Side-chain changes in a minibinder against a Marinimicrobia glutaredoxin

The target was a glutaredoxin from a Marinimicrobia bacterium, with this sequence: MNQEQKDLVKNTINSNKIFVMLKGTPEQPRCGFSNRVVQVLNHFDVEYSSLNVFDNVELMNLIKEYSNWPTTPQLYVNGELIGGCDIVEELAQNGELKNILDKAK

The binding site combined loops, a short strand and an acidic helix. Against it lay an 88-residue minibinder, which began as: GGSPEYDPLRRAILAALSAYAQELIREMGSPRAERYWRELARYIREQLGAAGSPEEIFRVGREAAELIWRHFESKYPEEARRYLRRLR

This is the structural model for those sequences.
């Protein structure tokens, strides 16, 4: 990954304090894992930006390479990968996610 | 769809990857490392289940081991260096 590609990924991930890479959109998630992350974010009523991987497969692959994380969805807060569906749901269930998201408010 | 006759091989490969990941997690010393492994393990199990031959299963296993290392090295670079020193 060259520097121009790294800058593109960083700009995308930092497009909002909370960013999520999804299959589909927040309004129409296209897979169960993406839908579950969207429902968690809706519960916390937070503002976030998103990438629908079907709109830009190349950028999806760059983000996966940048993070060394192979799955979709991916949630980022303040530029840091929080996790995919399983981690996001675990953090929501145990109360840690609220604290993480509050740092982005 | 996987072939059920290779399920013991899939389990053996996943067990080896789990042992490797747990060794790395001990070096990382973070609850987040265990959470990352649990989600990654689900992904790896899916990849192993889709592999329909021993050759594919071994390939998935090798690729998974590289992914495990790259993820933890990226997140925990000092701990990864310490781990490598201990192998000597």
């Amino acid at each position: 990954m060259n520097q121009e590609q790294k800058d593109l990924v960083k700009n995308t991930i930092n497009s909002n304090k909370i960013f999520v890479m999804l299959k589909g959109t927040p309004e129409q998630p296209r897979c169960g894992f993406s839908n579950r992350v969207v429902q968690v974010l809706n519960h916390f009523d937070v503002e976030y930006s998103s990438l629908n991987v079907f709109d830009n497969v190349e950028l999806m692959n760059l983000i996966k390479e940048y993070s060394n994380w192979p799955t979709t969805p991916q949630l980022y807060v303040n530029g840091e990968l929080i996790g995919g569906c399983d981690i996001v749901e675990e953090l929501a269930q145990n109360g840690e996610l609220k604290n993480i998201l509050d740092k982005a408010k | 769809g996987g072939s059920p006759e290779y399920d013991p091989l899939r389990r053996a490969i996943l067990a080896a990857l789990s042992a490797y990941a747990q060794e790395l997690i001990r070096e990382m010393g973070s609850p987040r490392a265990e959470r990352y492994w649990r989600e990654l393990a689900r992904y790896i199990r899916e990849q192993l289940g889709a592999a329909g031959s021993p050759e594919e299963i071994f390939r998935v296993g090798r690729e998974a081991a590289e992914l495990i290392w790259r993820h933890f090295e990226s997140k925990y670079p000092e701990e990864a260096r310490r781990y490598l020193r201990r192998l000597r």

On the target, the loop holding Asn68, Trp69 and Pro70 offered a packing surface, as did Leu81 and Ile82 on the strand. Gly84 led into a helix bearing Asp86, Ile87 and Glu90. The binder met this site with its second and third helices. All structures and binding effects described here were computed, and none was tested by experiment.

The first candidate put arginine in place of the binder's Tyr36, tyrosine in place of Glu39 and valine in place of His71. It scored far below the starting design. Tyr36 had rested against the target's Trp69, Ile82 and Ile87, Glu39 had hydrogen-bonded to the target backbone at Gly84, Cys85 and Ile87, and His71 to the backbone at Asn68. The changed binder could not be placed reliably, and the loss could not be assigned to any one change.

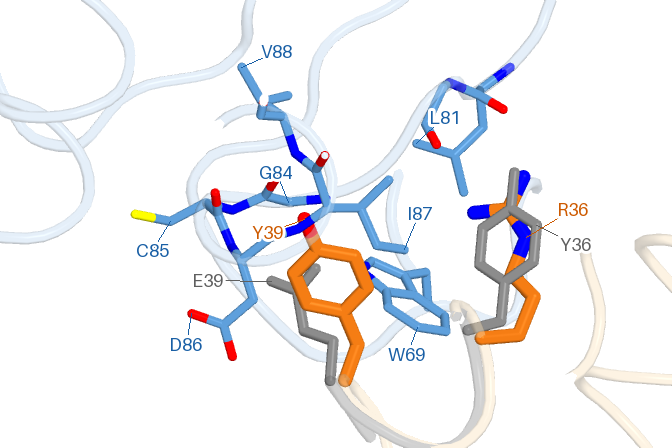
Tyrosine in place of Glu39 and arginine in place of Tyr36 are overlaid on the earlier pose, with old side chains gray, new ones orange and target residues, including Trp69, Ile82 and Ile87, blue. The close-ups each come from a single predicted structure, whose polar contacts are dashed; the text counts only contacts that most of the models share.

With histidine in place of Arg70, on the binder's third helix, predicted affinity decreased. Arginine had lain against the target's Asn68, whereas histidine only grazed it. The shorter side chain probably lacked the reach for this loop.

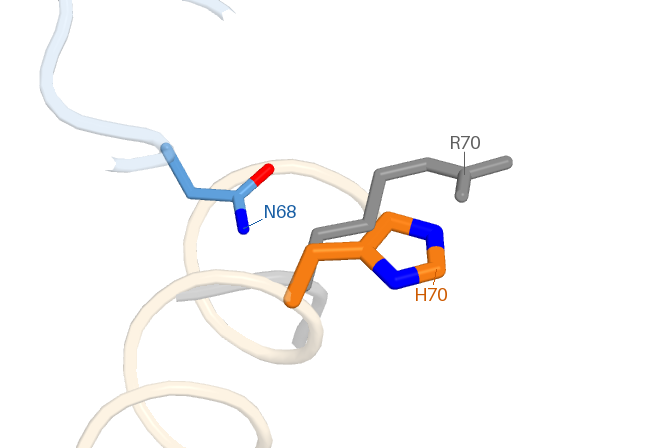
Histidine in place of Arg70 is shown with target Asn68.

Glutamate in place of Arg42, on the binder's second helix, was computed to be highly unfavorable. Arginine had leaned on the target's Phe33 and formed a salt bridge with its Asp86. No dependable complex emerged with glutamate, plausibly because an attraction to Asp86 had become a repulsion.

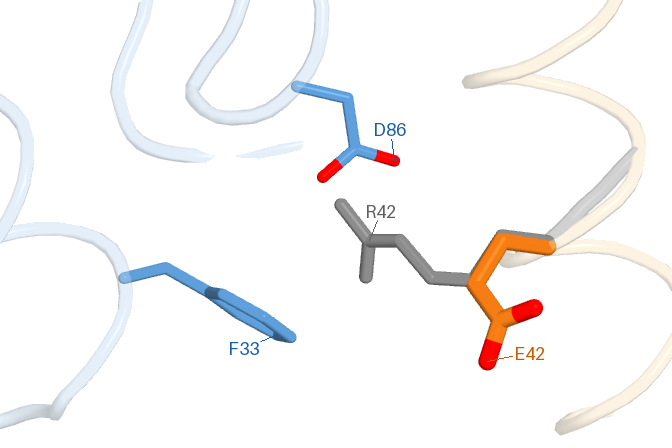
Glutamate in place of Arg42 is laid onto the earlier pose beside target Phe33 and Asp86.

Phenylalanine in place of the binder's Leu40 came out far behind the starting design in the prediction. From the second helix, leucine had packed against the target's Trp69 and Pro70. With phenylalanine the binder's position became uncertain, suggesting that a broad, rigid ring fitted poorly against this loop.

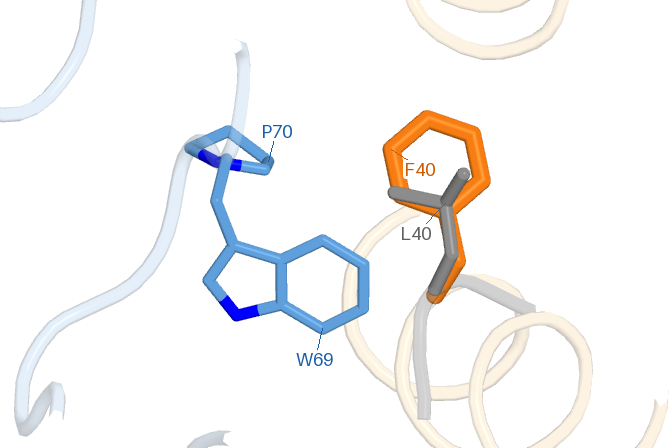
Phenylalanine in place of Leu40 appears with target Trp69 and Pro70.

The next candidate combined proline in place of Tyr36, lysine in place of Glu39 and methionine in place of Leu40. Predicted affinity decreased sharply. All three original residues had touched the target's Trp69, and their replacements gave no trustworthy arrangement. Proline may have distorted the second helix, and lysine could not accept hydrogen bonds as glutamate could, but these effects were not separated.

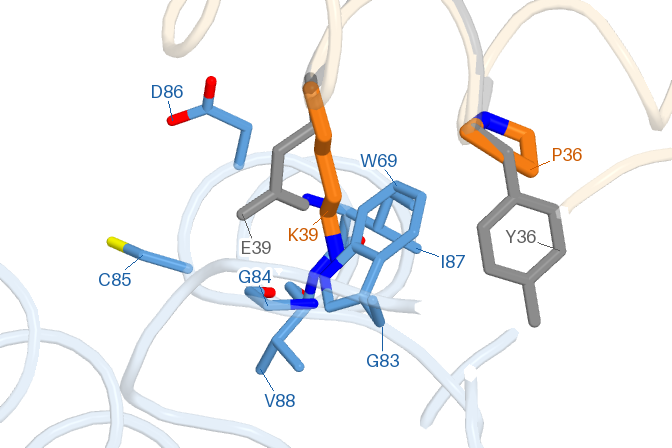
Lysine in place of Glu39 and proline in place of Tyr36 are overlaid on the earlier pose near target Trp69 and Gly83 through Val88.

Phenylalanine in place of the binder's Tyr36 scored above the starting design and became the best design so far. Removing the hydroxyl gave up hydrogen bonds to the target backbone at Leu81 and Ile82. The ring still packed against the target's Trp69, Ile82 and Ile87 and now also Leu81, while the binder's Glu39 gained a hydrogen bond to the backbone of target Asp86. A wholly nonpolar ring apparently settled more comfortably into this hydrophobic patch.

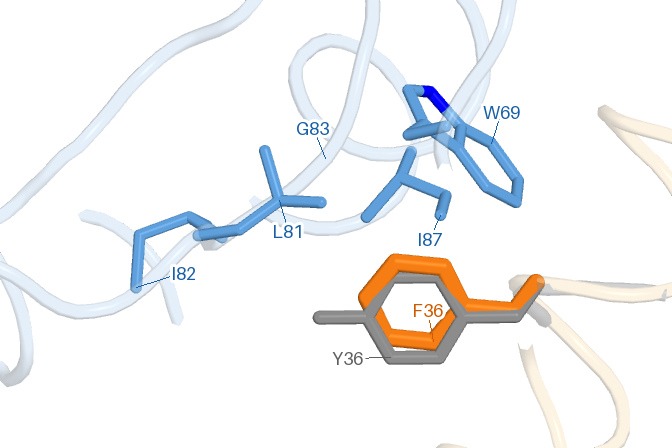
Phenylalanine in place of Tyr36 is shown among target Trp69, Leu81, Ile82, Gly83 and Ile87.

Added to that design, lysine in place of Gly29, glutamate in place of Gly49 and lysine in place of Arg70 were together computed to be favorable, and all were carried forward. Binder positions 29, in a loop, and 49, in the second helix, had no lasting contact with the target before or after. Lys70 met the target's Asn68 as arginine had, and Phe36 picked up contact with target Gly83. Replacing a helical glycine may have steadied the binder, but the contacts did not reveal which change mattered.

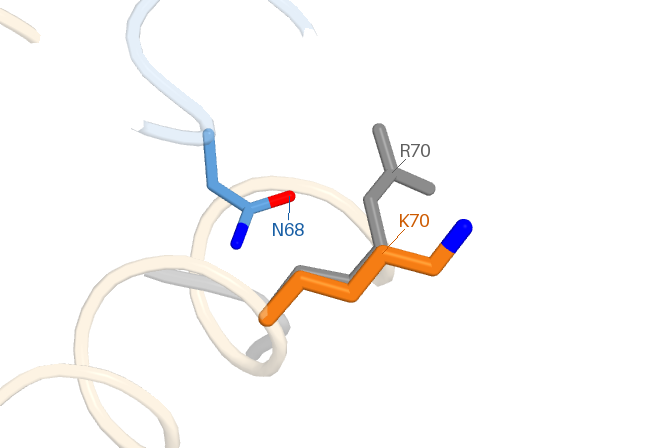
Lysine in place of Arg70 is drawn beside target Asn68.

A candidate with proline in place of Arg42, phenylalanine in place of Leu67 and glutamate in place of Lys70 was predicted to bind far worse than the best design so far. It gave up the arginine that paired with the target's Asp86 and altered residues resting on the target's Asn68 and Pro70. No reliable pose remained. The lost charge pair and a proline within a helix were both plausible causes, though neither was isolated here.

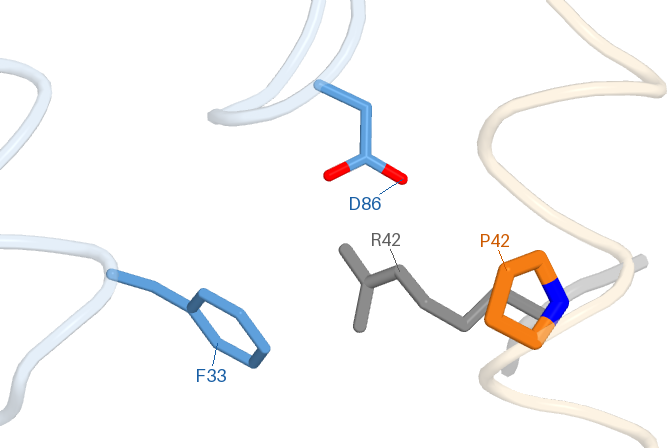
Proline in place of Arg42 is superimposed on the earlier pose with target Phe33 and Asp86.

Tyrosine in place of Phe36, restoring the binder's original residue, scored far below the best design so far. Its hydrogen bonds to the target backbone at Leu81 and Ile82 returned, and the binder's Lys75 gained one to Leu81. However, the ring lost its packing against target Leu81 and Gly83, and Glu39 lost its bond to the target's Asp86 backbone. Seen in both directions, the exchange suggested that ring packing and the seating of Glu39 outweighed the hydroxyl's bonds.

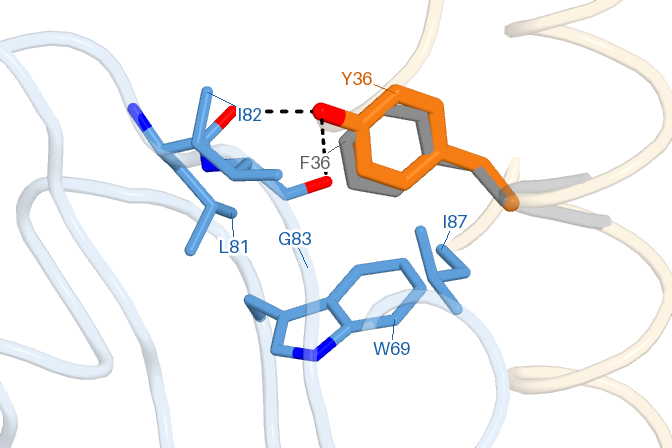
Tyrosine in place of Phe36 is shown among target Trp69, Leu81, Ile82, Gly83 and Ile87.

Isoleucine in place of the binder's Glu39 greatly decreased predicted affinity. Glutamate had hydrogen-bonded to the target backbone from Gly84 through Ile87, and without it the binder had no well-defined placement. The first turn of a helix exposes backbone amide groups that suit a carboxylate, which likely explained the value of glutamate despite the like charge of target Asp86 nearby. Isoleucine's side chain could make no such bonds.

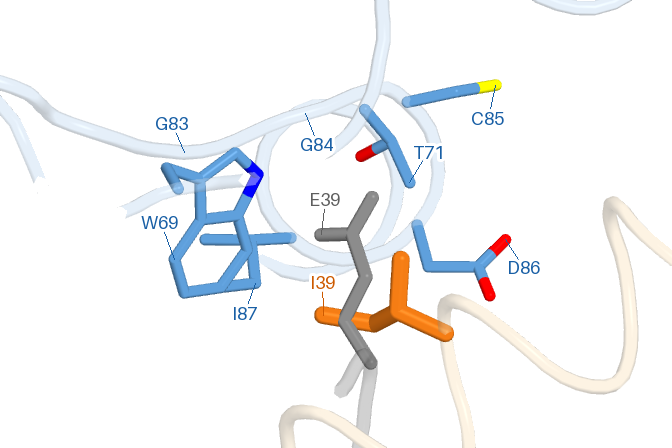
Isoleucine in place of Glu39 appears with target Trp69, Thr71 and Gly83 through Ile87.

With tyrosine in place of Leu40, the binder came out far behind in the prediction. The ring still touched the target's Trp69 and Pro70, but the binder's His71 lost its hydrogen bond to the backbone of target Asn68. As with phenylalanine here, aromatic bulk may have disturbed the fit along the loop.

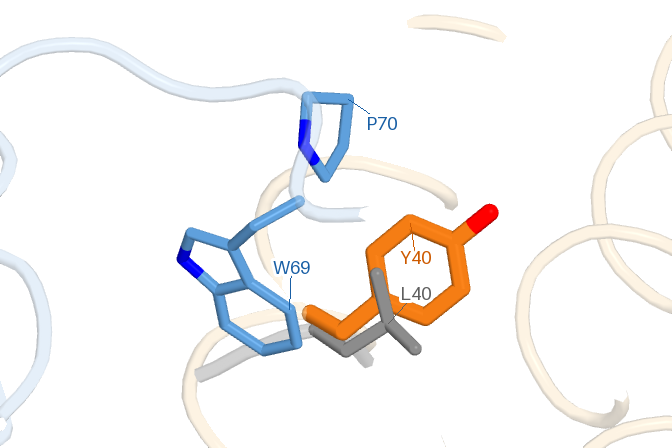
Tyrosine in place of Leu40 is drawn with target Trp69 and Pro70.

Phenylalanine in place of both Arg35 and Arg42, with isoleucine in place of Lys70, was computed to be strongly unfavorable. The binder's Arg35 had lain across the target's Ile87 and Leu91 and formed salt bridges with its Glu90 and Glu96, while Arg42 had paired with its Asp86. The new complex was too uncertain to read. Removing positive charges opposite an acidic surface probably contributed, although the changes were only assessed together.

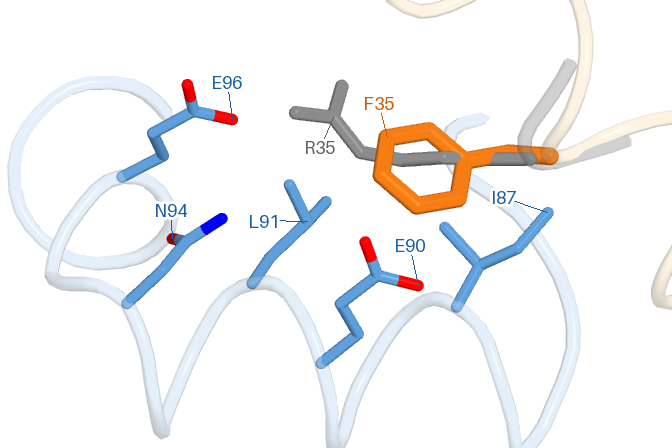
Phenylalanine in place of Arg35 is laid onto the earlier pose near target Ile87, Glu90, Leu91, Asn94 and Glu96.

Phenylalanine in place of His71, on the binder's third helix, increased predicted affinity and was kept. It preserved packing against the target's Asn68 and Trp69 while giving up histidine's hydrogen bond to the Asn68 backbone, and Phe36 lost touch with target Gly83. These contacts alone did not explain the gain. A larger, less polar ring may have been a better partner for Trp69.

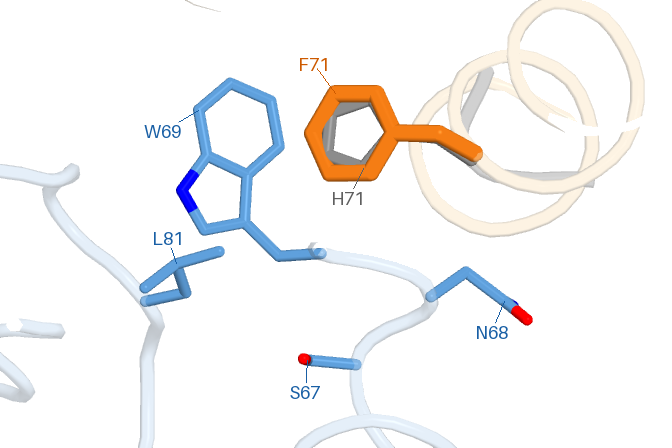
Phenylalanine in place of His71 is shown with target Ser67, Asn68, Trp69 and Leu81.

Arginine in place of the binder's Lys75 scored about level with the best design so far, and lysine stayed. Either residue formed a salt bridge from the third helix to the target's Glu80, so the two cations seemed interchangeable. The binder's Arg35 lost its bridge to target Glu90 without an evident net cost.

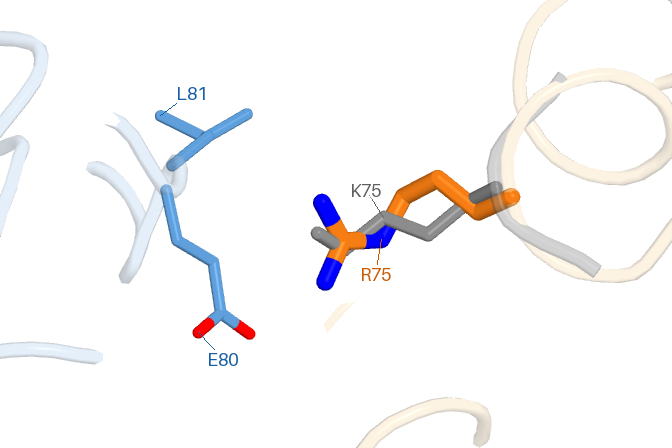
Arginine in place of Lys75 appears beside target Glu80 and Leu81.

Another candidate carried leucine in place of Arg38, isoleucine in place of Arg42 and leucine in place of Phe71, and was predicted to bind much worse. The arginines had paired with the target's Glu90 and Asp86, and the ring had rested on its Asn68 and Trp69. No convincing docked arrangement remained. Lost charge pairing was again a likely factor, but could not be separated from the loss of the ring.

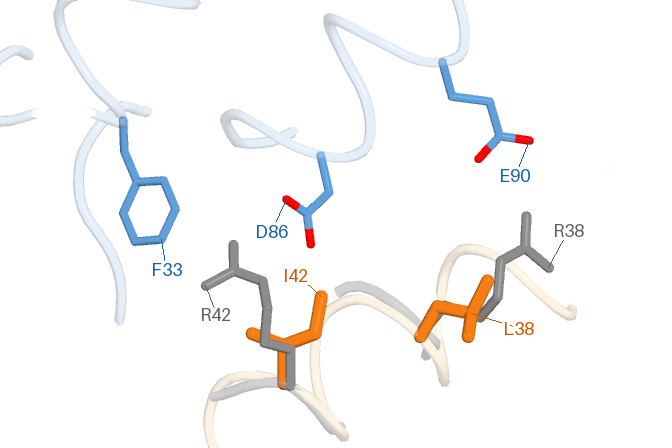
Isoleucine in place of Arg42 and leucine in place of Arg38 are overlaid on the earlier pose with target Phe33, Asp86 and Glu90.

Methionine in place of the binder's Leu40 left predicted affinity essentially unchanged, and leucine was retained. Methionine kept contact with the target's Trp69 but not Pro70. Its flexible chain presumably fitted a space that suited the aromatic rings poorly.

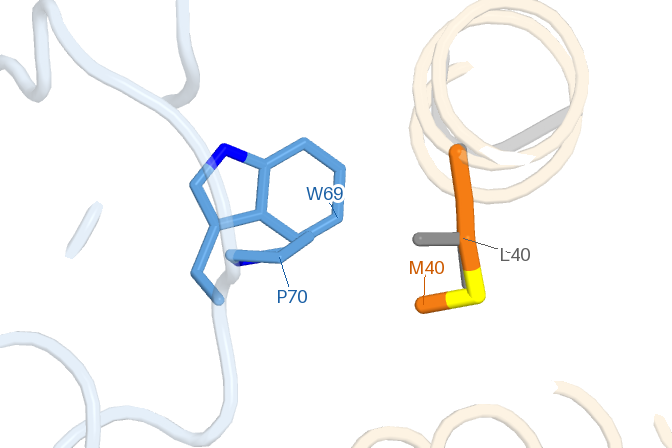
Methionine in place of Leu40 is drawn with target Trp69 and Pro70.

The best design overall carried Lys29, Phe36, Glu49, Lys70 and Phe71, and scored far above the start, with a confidently modeled interface. Its sequence was: GGSPEYDPLRRAILAALSAYAQELIREMKSPRAERFWRELARYIREQLEAAGSPEEIFRVGREAAELIWKFFESKYPEEARRYLRRLR

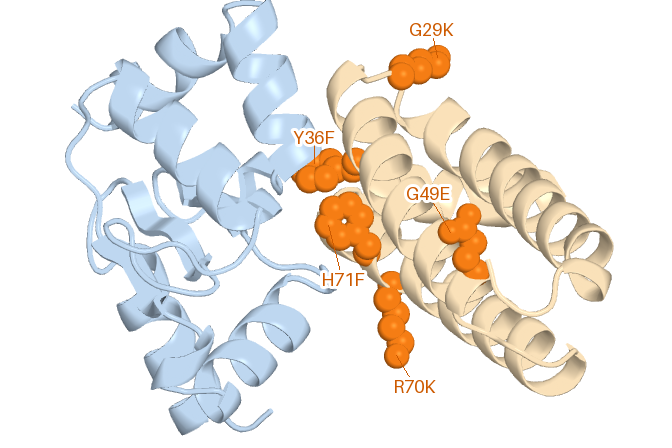
The whole final complex is shown with the target pale blue, the binder pale orange and side chains that differ from the start as orange spheres.

The predictions favored a binder with glutamate at position 39, bonded to the backbone at the start of the target's acidic helix, and nonpolar side chains around the target's Trp69. That meant phenylalanine at binder positions 36 and 71, even at the cost of hydrogen bonds, and leucine or methionine at 40. Around this center they favored positive charge, most clearly Arg42 opposite target Asp86. The binder's Arg35 and Arg38, changed only in combinations, paired with the same acidic face, while Arg32 and either lysine or arginine at 75 met target Glu80. A long side chain, lysine or arginine, suited position 70 beside target Asn68. The predictions weighed against tyrosine at 36, loss of the carboxylate at 39, aromatic rings at 40, negative charge at 42 and histidine at 70. Less certainly, because they came with other changes, prolines in the second helix and hydrophobic replacements for its interface arginines were also disfavored.